# Designing a nanobody against a Methylobacterium DUF6894 family protein

The target is a DUF6894 family protein from Methylobacterium.

Target sequence: MPGWPGPSRPETVAVARYFFEIENGGLHRDDTGAECRDLDEVRAIAVRTLTGIAAEEAVLHDRHTIAVAVRDAAGTSVLDVTLTLTAAWSRRPEA

Starting nanobody, numbered sequentially along the chain: DVQLVESGGGLVQPGGSLRLSCAASESIFRFFSMAWYRQGPGEQRELVAVIRYNGRTNYADSVKGRFTISRDNAKNMVYLLMSNLRPEDTAVYYCNRRYFGPWGQGTQVTVSS

A model of the two together, with the target as the first chain:
Amino acid sequence: MPGWPGPSRPETVAVARYFFEIENGGLHRDDTGAECRDLDEVRAIAVRTLTGIAAEEAVLHDRHTIAVAVRDAAGTSVLDVTLTLTAAWSRRPEA
Amino acid sequence: DVQLVESGGGLVQPGGSLRLSCAASESIFRFFSMAWYRQGPGEQRELVAVIRYNGRTNYADSVKGRFTISRDNAKNMVYLLMSNLRPEDTAVYYCNRRYFGPWGQGTQVTVSS
């Protein structure tokens, strides 16, 4: 099976805690965090969070941008994900 | 294998109070809007209260001022504090994501003299 050459895996699997900050018209800090087995799980949670919020709110606006910034326990940036929706009604040559 | 489990229902007299609990199996639920719904005898399921990931809340007009939704993200819990209960609040109460997800078994609330 062909696969993307991802980052090197650690020789031992260790659970670490990551914090998911949400930007959606305002900043929402994540003081709880989530324990993740690896960076693939971090990315999956960030994307699921982003798309889940978008599903609740994207229908309300013609332009909507949501971002998730992930940091580790040391405060180091790990991942940034952004979703932007733009919707525009097609204009007809009449009015 | 169940993602959300409701509890805390029971029999209570009119004017009484109950607190319902919803236990989420995964911490990702803290990022979603969570809601309580109810279904009375012979009725369709209706939305009762919503709490968003940022803590903002919304209520059905029929319960506003009497019910309070809250969440504890550290414990992966969502709560519904029901006060000044009335017979018309009798229903099976369900906790779920807003817009998504399969329904649990719910928890029965019965308000009767």

All structures and binding outcomes described here come from computation rather than measurement.

## Candidate 1: phenylalanine 32 to leucine, tyrosine 53 to leucine, arginine 97 to phenylalanine

The binder's Phe32, in CDR1, rests on target Arg48 and Gly52. Its Tyr53, in CDR2, lies against target Ile22, His28 and Ile53 and hydrogen bonds to Asn24. Its Arg97, in CDR3, only grazes target Gly52.

The candidate ranks lower than the starting design, which is kept. No reliable bound structure emerges. Leucine may be a poor substitute for the broad aromatic rings, but the three effects cannot be separated.

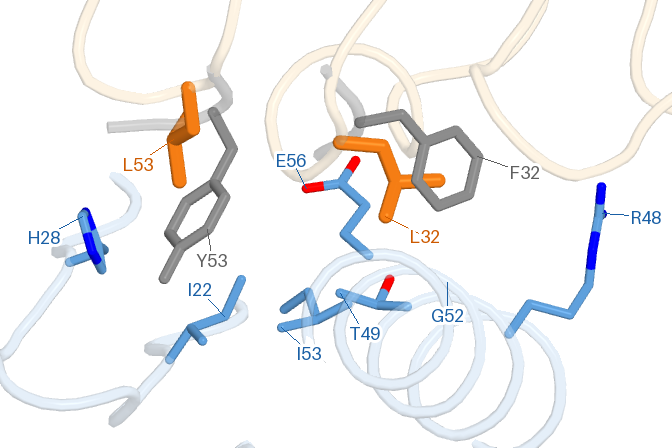
Binder phenylalanine 32 and tyrosine 53 to leucine (old side chains gray, new ones orange), with target residues including Ile22, His28 and Arg48 in blue. Throughout, dashed lines are the polar contacts of just the one model drawn; a bond that most other predictions lack is treated as absent in the text.

## Candidate 2: arginine 52 to isoleucine, arginine 97 to methionine, tyrosine 99 to leucine

In the starting binder, Arg52 forms a salt bridge with target Glu57, Arg97 brushes target Gly52, and Tyr99 leans on target Glu56.

Together these mutations are expected to enhance affinity, and they become part of the best design so far. The binder shifts, setting Ile52 against target Glu56 and Leu99 against target Thr51 and Ala55, while Met97 just reaches target Arg48. Binder Phe32 gains target Ile45, and binder Ser33 settles against target Gly52, hydrogen bonding to its backbone. Binder Glu26 and Ile28 let go of target Arg48, and binder Arg30 loses its packing against target Gly33. A better fit along the target helix may outweigh the lost salt bridges.

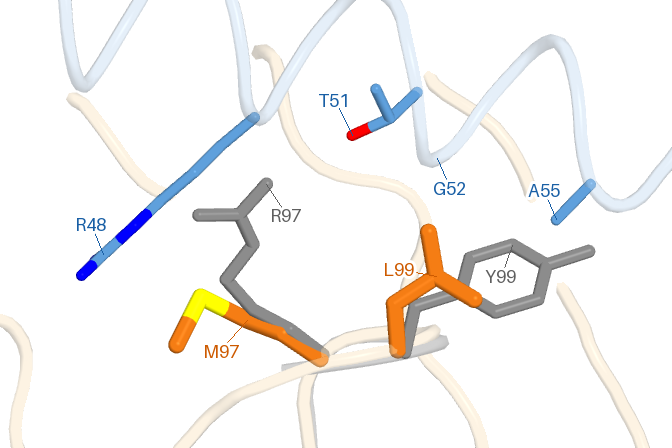
Binder tyrosine 99 to leucine and arginine 97 to methionine near target Arg48, Thr51 and Ala55, with the old binder overlaid on the new pose.

## Candidate 3: arginine 30 to leucine

Binder Arg30 reaches a target loop, forming a salt bridge with Asp30, lying against Thr32 and hydrogen bonding to the backbone of Gly33.

Predicted affinity decreases sharply, so arginine stays. The variant cannot be placed with confidence. Leucine has neither a charge nor a side-chain hydrogen bond donor, which probably makes it a poor partner for this polar loop.

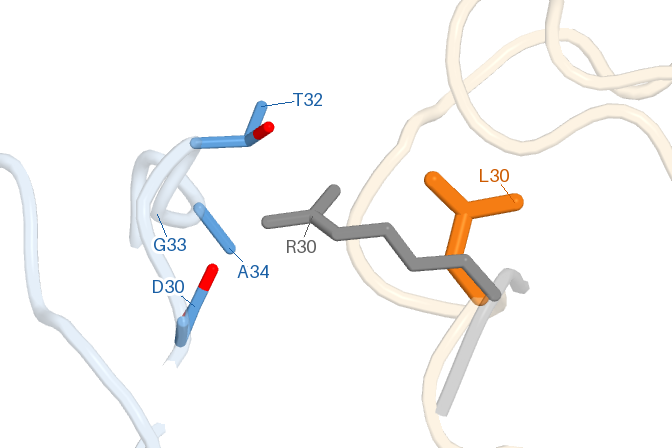
Binder arginine 30 to leucine beside target Asp30, Thr32 and Gly33.

## Candidate 4: phenylalanine 31 to isoleucine, leucine 99 to tyrosine

Binder Phe31 touches target Phe20, Asp30, Ile45 and Thr49. Binder Leu99, here returned to its starting identity, covers target Thr51 and Ala55.

The pair is computed to be unfavorable and is dropped. Ile31 keeps only target Phe20, and Tyr99 finds no stable partner, although binder Ile28 picks up target Phe20 and Ala34. Lost packing at either mutated site could be responsible.

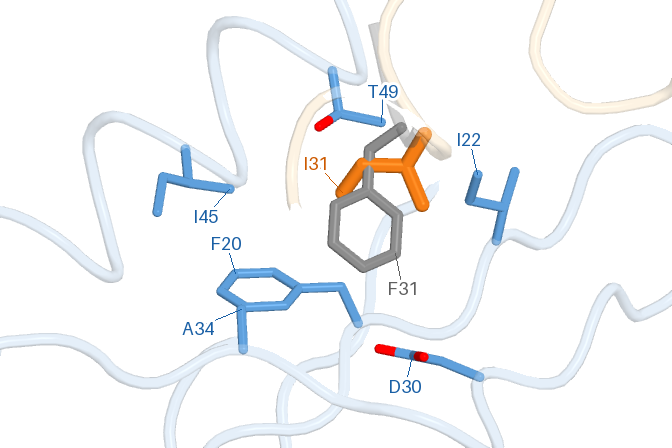
Binder phenylalanine 31 to isoleucine among target Phe20, Asp30, Ile45 and Thr49.

## Candidate 5: glycine 101 to arginine

Binder Gly101 sits in CDR3 and makes no lasting contact with the target.

This mutation is expected to help, and it joins the best design so far. Arg101 has no lasting target contact either, so the contacts do not explain the gain.

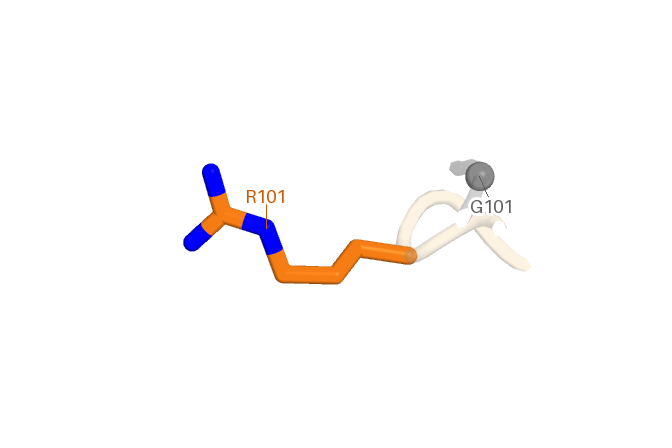
Binder glycine 101 to arginine, with no target residue near enough to draw.

## Candidate 6: phenylalanine 32 to leucine, tyrosine 53 to isoleucine, asparagine 54 to histidine

Binder Phe32 now lies on target Ile45 and Arg48. Binder Tyr53 occupies the site formed by target Ile22, Asn24, His28 and Ile53, and its neighbor Asn54 skims that histidine.

The candidate ranks far lower and is set aside, with no dependable model of the complex. As in candidate 1, both rings give way to aliphatic side chains, which may cover too little surface.

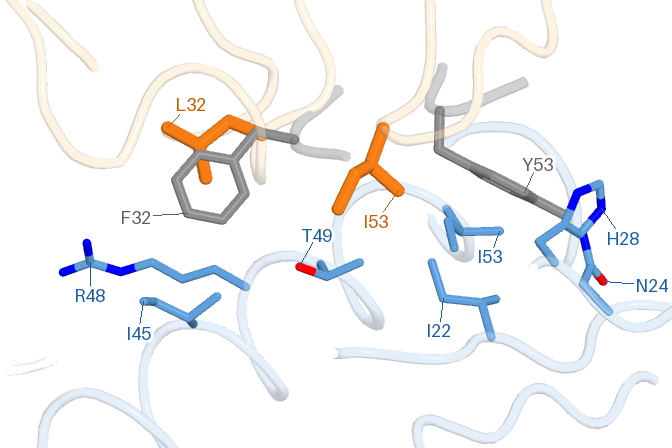
Binder tyrosine 53 to isoleucine and phenylalanine 32 to leucine, with target Ile22, Asn24, His28, Ile45 and Arg48.

## Candidate 7: serine 33 to asparagine, tyrosine 53 to serine, asparagine 54 to glutamate

Binder Ser33 nestles against target Gly52 and bonds to its backbone. Binder Tyr53 spans its site around target Ile22 and Asn24, while binder Asn54 lightly touches target His28.

These mutations are expected to hurt greatly, and none is kept. The binding geometry is uncertain. Serine probably cannot fill the tyrosine's space, asparagine may crowd the helix, and glutamate adds negative charge near an already acidic surface.

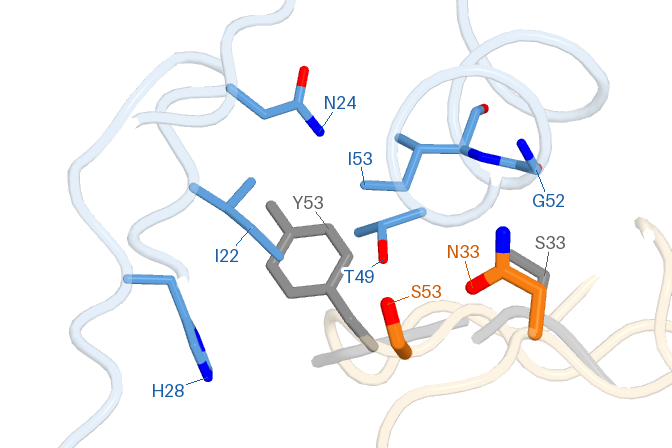
Binder tyrosine 53 to serine and serine 33 to asparagine, overlaid on the earlier pose near target Ile22, Asn24, His28 and Gly52.

## Candidate 8: tyrosine 53 to tryptophan, arginine 56 to glutamine, asparagine 58 to aspartate

All three positions lie in the binder's CDR2. Tyr53 combines packing with a hydrogen bond to target Asn24, Arg56 forms a salt bridge with target Glu57, and Asn58 hydrogen bonds to target Glu56.

The combination is computed to be strongly unfavorable and is discarded. No trustworthy placement is found. Tryptophan may be too bulky, and removing a positive charge while adding a negative one probably suits the target's glutamates poorly.

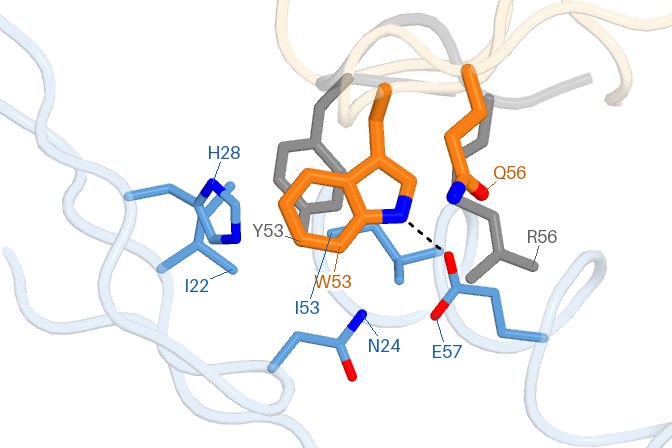
Binder tyrosine 53 to tryptophan and arginine 56 to glutamine, with target Asn24, His28 and Glu57.

## Candidate 9: phenylalanine 32 to threonine, isoleucine 52 to lysine, arginine 98 to lysine

Binder Phe32 covers target Ile45 and Arg48. Binder Ile52 and Arg98 both meet target Glu56, through packing and a salt bridge respectively.

Predicted affinity decreases steeply, leaving the best design so far unchanged. The pose moves, Thr32 and Lys52 hold no steady contacts, and Lys98 hardly reaches target Glu56. Binder Arg30 loses its salt bridge, and binder Ser33 trades target Gly52 for Glu56. New packing by binder Ile28 and Phe31 apparently cannot compensate. Positive charge alone seems insufficient near this acidic patch.

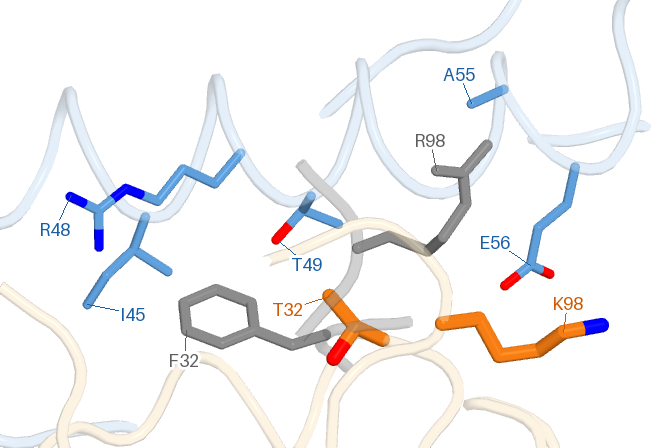
Binder phenylalanine 32 to threonine and arginine 98 to lysine along target Ile45, Arg48 and Glu56.

## Candidate 10: phenylalanine 29 to leucine, phenylalanine 32 to leucine

Binder Phe29 sits on a hydrophobic patch of target Phe20, Ala34 and Ile45. Binder Phe32 adjoins it, over target Ile45 and Arg48.

The double mutation is expected to reduce affinity, and both rings stay. Leu29 loses steady contact, and Leu32 retains only target Arg48. Leucine preserves hydrophobicity but seems to lack the reach this patch calls for.

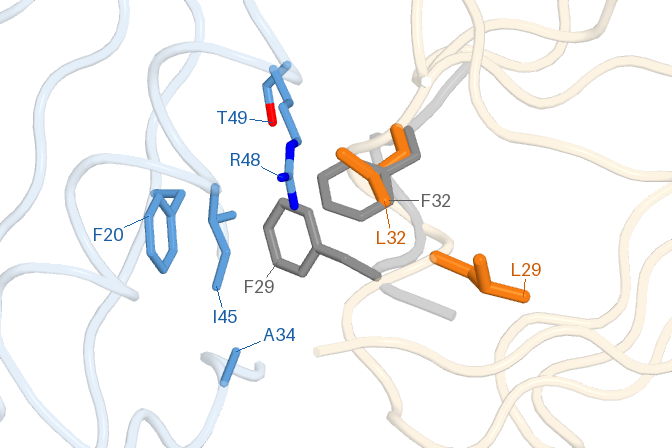
Binder phenylalanines 29 and 32 to leucine, facing target Phe20, Ala34, Ile45 and Arg48.

## Candidate 11: arginine 30 to threonine

A short polar side chain replaces the binder arginine that engages target Asp30, Thr32 and Gly33.

This candidate ranks far lower and is not adopted. The threonine makes no persistent target contact. It can form hydrogen bonds, but is probably too short to make them here.

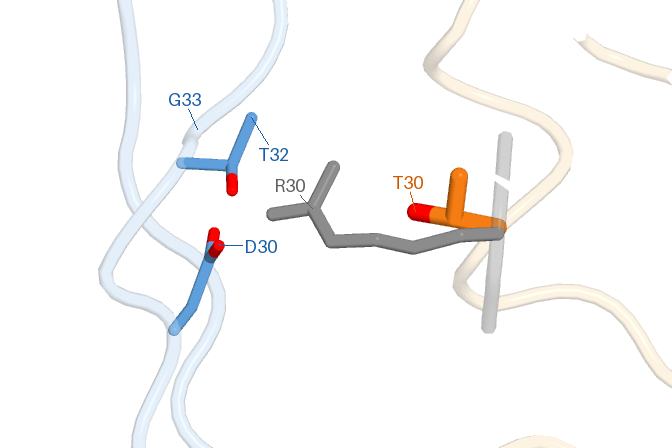
Binder arginine 30 to threonine opposite target Asp30, Thr32 and Gly33.

## Candidate 12: phenylalanine 29 to lysine, arginine 98 to serine

Binder Phe29 covers target Phe20, Ala34 and Ile45, and binder Arg98 pairs with the charge of target Glu56.

The mutations are expected to hurt severely, so both are left behind. The complex cannot be modelled reliably. A charge on the hydrophobic patch and the removal of a salt bridge are both plausible costs.

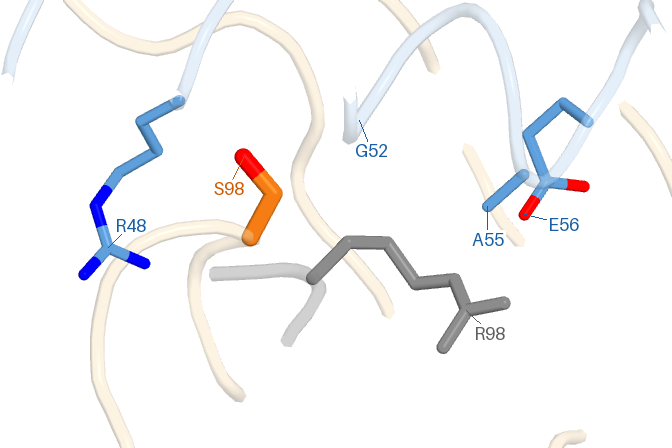
Binder arginine 98 to serine, overlaid on the earlier pose near target Gly52, Ala55 and Glu56.

## Candidate 13: arginine 30 to lysine, phenylalanine 31 to tyrosine, phenylalanine 100 to leucine

Binder Arg30 holds the target's Asp30 loop. In the best design so far, Phe31 now lies against target Ile22, His28 and Asp30, and Phe100 against target Arg48.

Predicted affinity decreases, and the set is dropped. Lys30 hydrogen bonds to target Thr32 and the Gly33 backbone but forms no salt bridge. Tyr31 bonds to target Asp30 and moves toward Phe20, Ala34, Ile45 and Thr49. Leu100 disengages, binder Arg101 approaches the like-charged target Arg48, and binder Asn58 loses its bond to target Glu56. The new hydrogen bonds apparently fail to offset these costs.

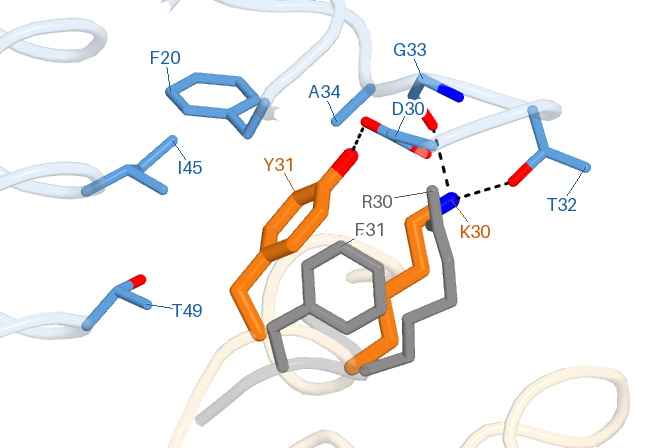
Binder phenylalanine 31 to tyrosine and arginine 30 to lysine, with target Phe20, Asp30, Thr32 and Ile45.

## Candidate 14: phenylalanine 31 to isoleucine, phenylalanine 32 to leucine

These adjacent binder rings meet different surfaces: Phe31 touches target Ile22, His28 and Asp30, and Phe32 touches target Ile45 and Arg48.

Replacing both is computed to be highly unfavorable, so they remain. Ile31 contacts only target Phe20, and Leu32 merely skims the helix. Binder Arg30 loses its bond to target Gly33, and binder Asp1 nears the like-charged target Glu41. The smaller side chains probably loosen the fit of CDR1.

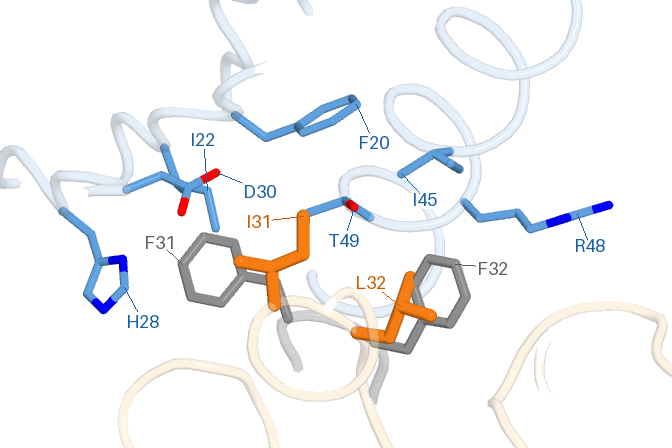
Binder phenylalanine 31 to isoleucine and phenylalanine 32 to leucine among target Phe20, Ile22, His28, Ile45 and Arg48.

## Candidate 15: arginine 30 to asparagine, phenylalanine 32 to tryptophan, leucine 99 to histidine

In the binder, Arg30 engages the target's Asp30 loop, Phe32 rests on target Ile45 and Arg48, and Leu99 touches target Thr51.

The set is expected to reduce affinity greatly and is discarded. Trp32 lies against target Ile45 and Thr49, hydrogen bonding to the latter. However, Asn30 only grazes target Thr32, His99 has no stable partner, and binder Ser33 loses its packing against target Gly52. These losses may dominate, so tryptophan's own effect remains unknown.

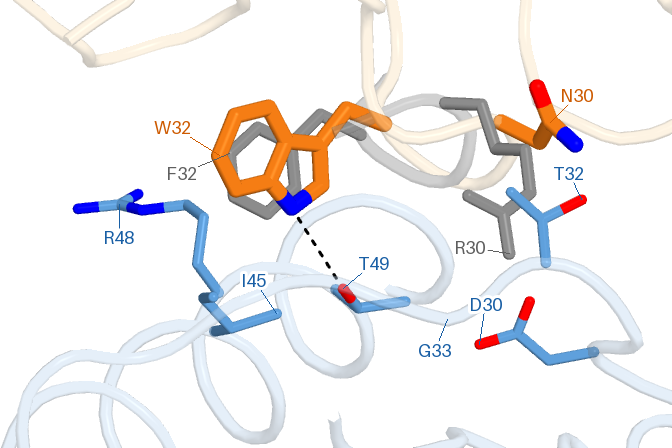
Binder phenylalanine 32 to tryptophan and arginine 30 to asparagine near target Asp30, Thr32, Ile45 and Thr49.

## Candidate 16: tyrosine 53 to phenylalanine, arginine 98 to tryptophan

Binder Tyr53 lays its ring on target Ile22, His28 and Ile53 and hydrogen bonds to Asn24. Binder Arg98 forms a salt bridge with target Glu56.

The pair ranks far lower and is not carried forward. No convincing bound arrangement appears. The missing hydroxyl, the lost charge or the bulk of tryptophan could each contribute.

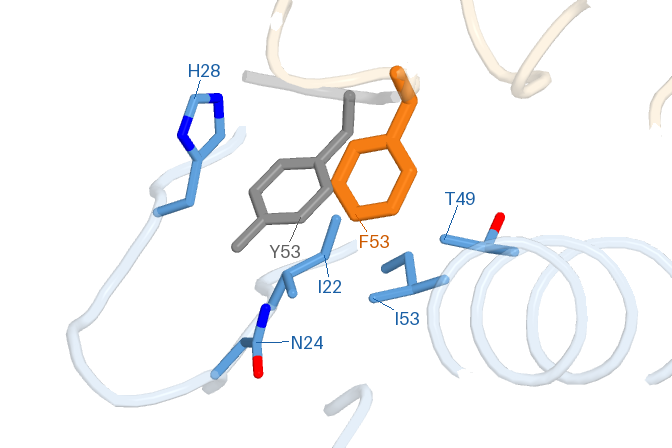
Binder tyrosine 53 to phenylalanine, overlaid on the earlier pose beside target Ile22, Asn24, His28 and Ile53.

## Candidate 17: arginine 30 to histidine, phenylalanine 100 to tyrosine

Binder Arg30 forms its salt bridge with target Asp30 and also contacts Thr32 and Gly33. Binder Phe100 leans on target Arg48.

Predicted affinity increases, and both mutations are kept. His30 hydrogen bonds to target Asp30 and lies against Thr32 and Gly33. Tyr100 stays on target Arg48, while binder Asn58 loses its bond to target Glu56. Histidine seems to preserve what matters about arginine here, a flat polar group that reaches the aspartate. The gain could still come from either mutation.

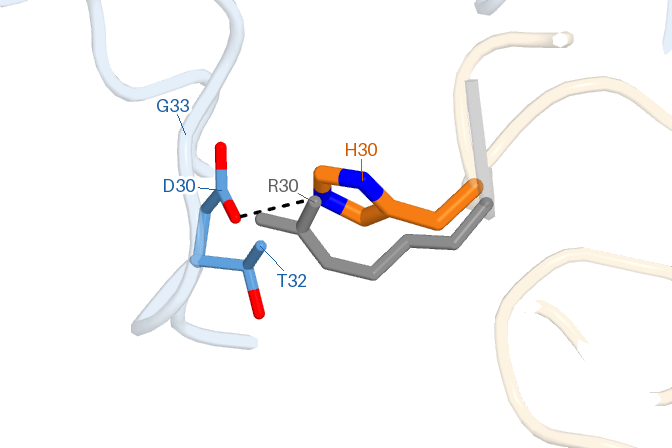
Binder arginine 30 to histidine beside target Asp30, Thr32 and Gly33.

## The resulting design

Candidate 17 is the best overall and ranks far higher than the start. It combines the mutations of candidates 2, 5 and 17.

Final sequence: DVQLVESGGGLVQPGGSLRLSCAASESIFHFFSMAWYRQGPGEQRELVAVIIYNGRTNYADSVKGRFTISRDNAKNMVYLLMSNLRPEDTAVYYCNMRLYRPWGQGTQVTVSS

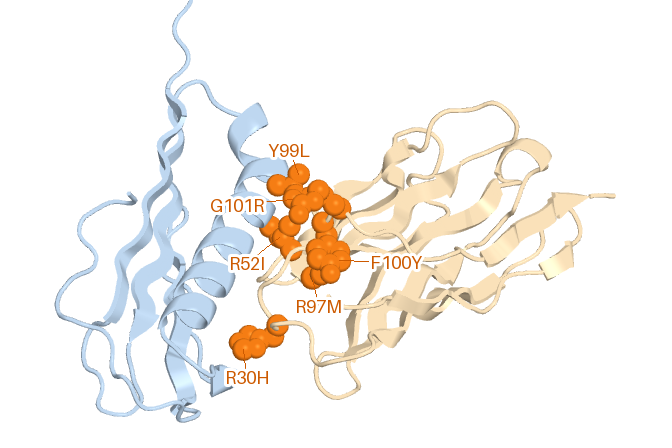
The final complex, with the target pale blue, the binder pale orange and side chains that differ from the start as orange spheres.

## What this target wants from a binder

The final interface is confidently modelled, and the predictions favor an aromatic core. Binder Phe29, Phe31 and Phe32 cover the surface around target Phe20, Ile22 and Ile45, while binder Tyr53 meets target Ile22, His28 and Ile53 and bonds to Asn24. Every candidate altering one of these rings ranks lower, although none changes a ring alone.

At binder position 30, the predictions favor histidine or arginine, which reach target Asp30. Along the target helix they favor a small Ser33 against target Gly52, aliphatic Val50 and Ile52 against target Glu56, Leu99 over target Thr51 and Ala55, and an aromatic residue 100 on target Arg48. Binder Arg56 and Arg98 supply salt bridges to target Glu57 and Glu56, respectively. Binder Arg101 is also favored, without an evident contact.

The clearest changes to avoid are leucine or threonine at binder position 30. With less certainty about individual mutations, the predictions also argue against shrinking the core rings, replacing Arg56 or Arg98, and adding acidic residues to CDR2.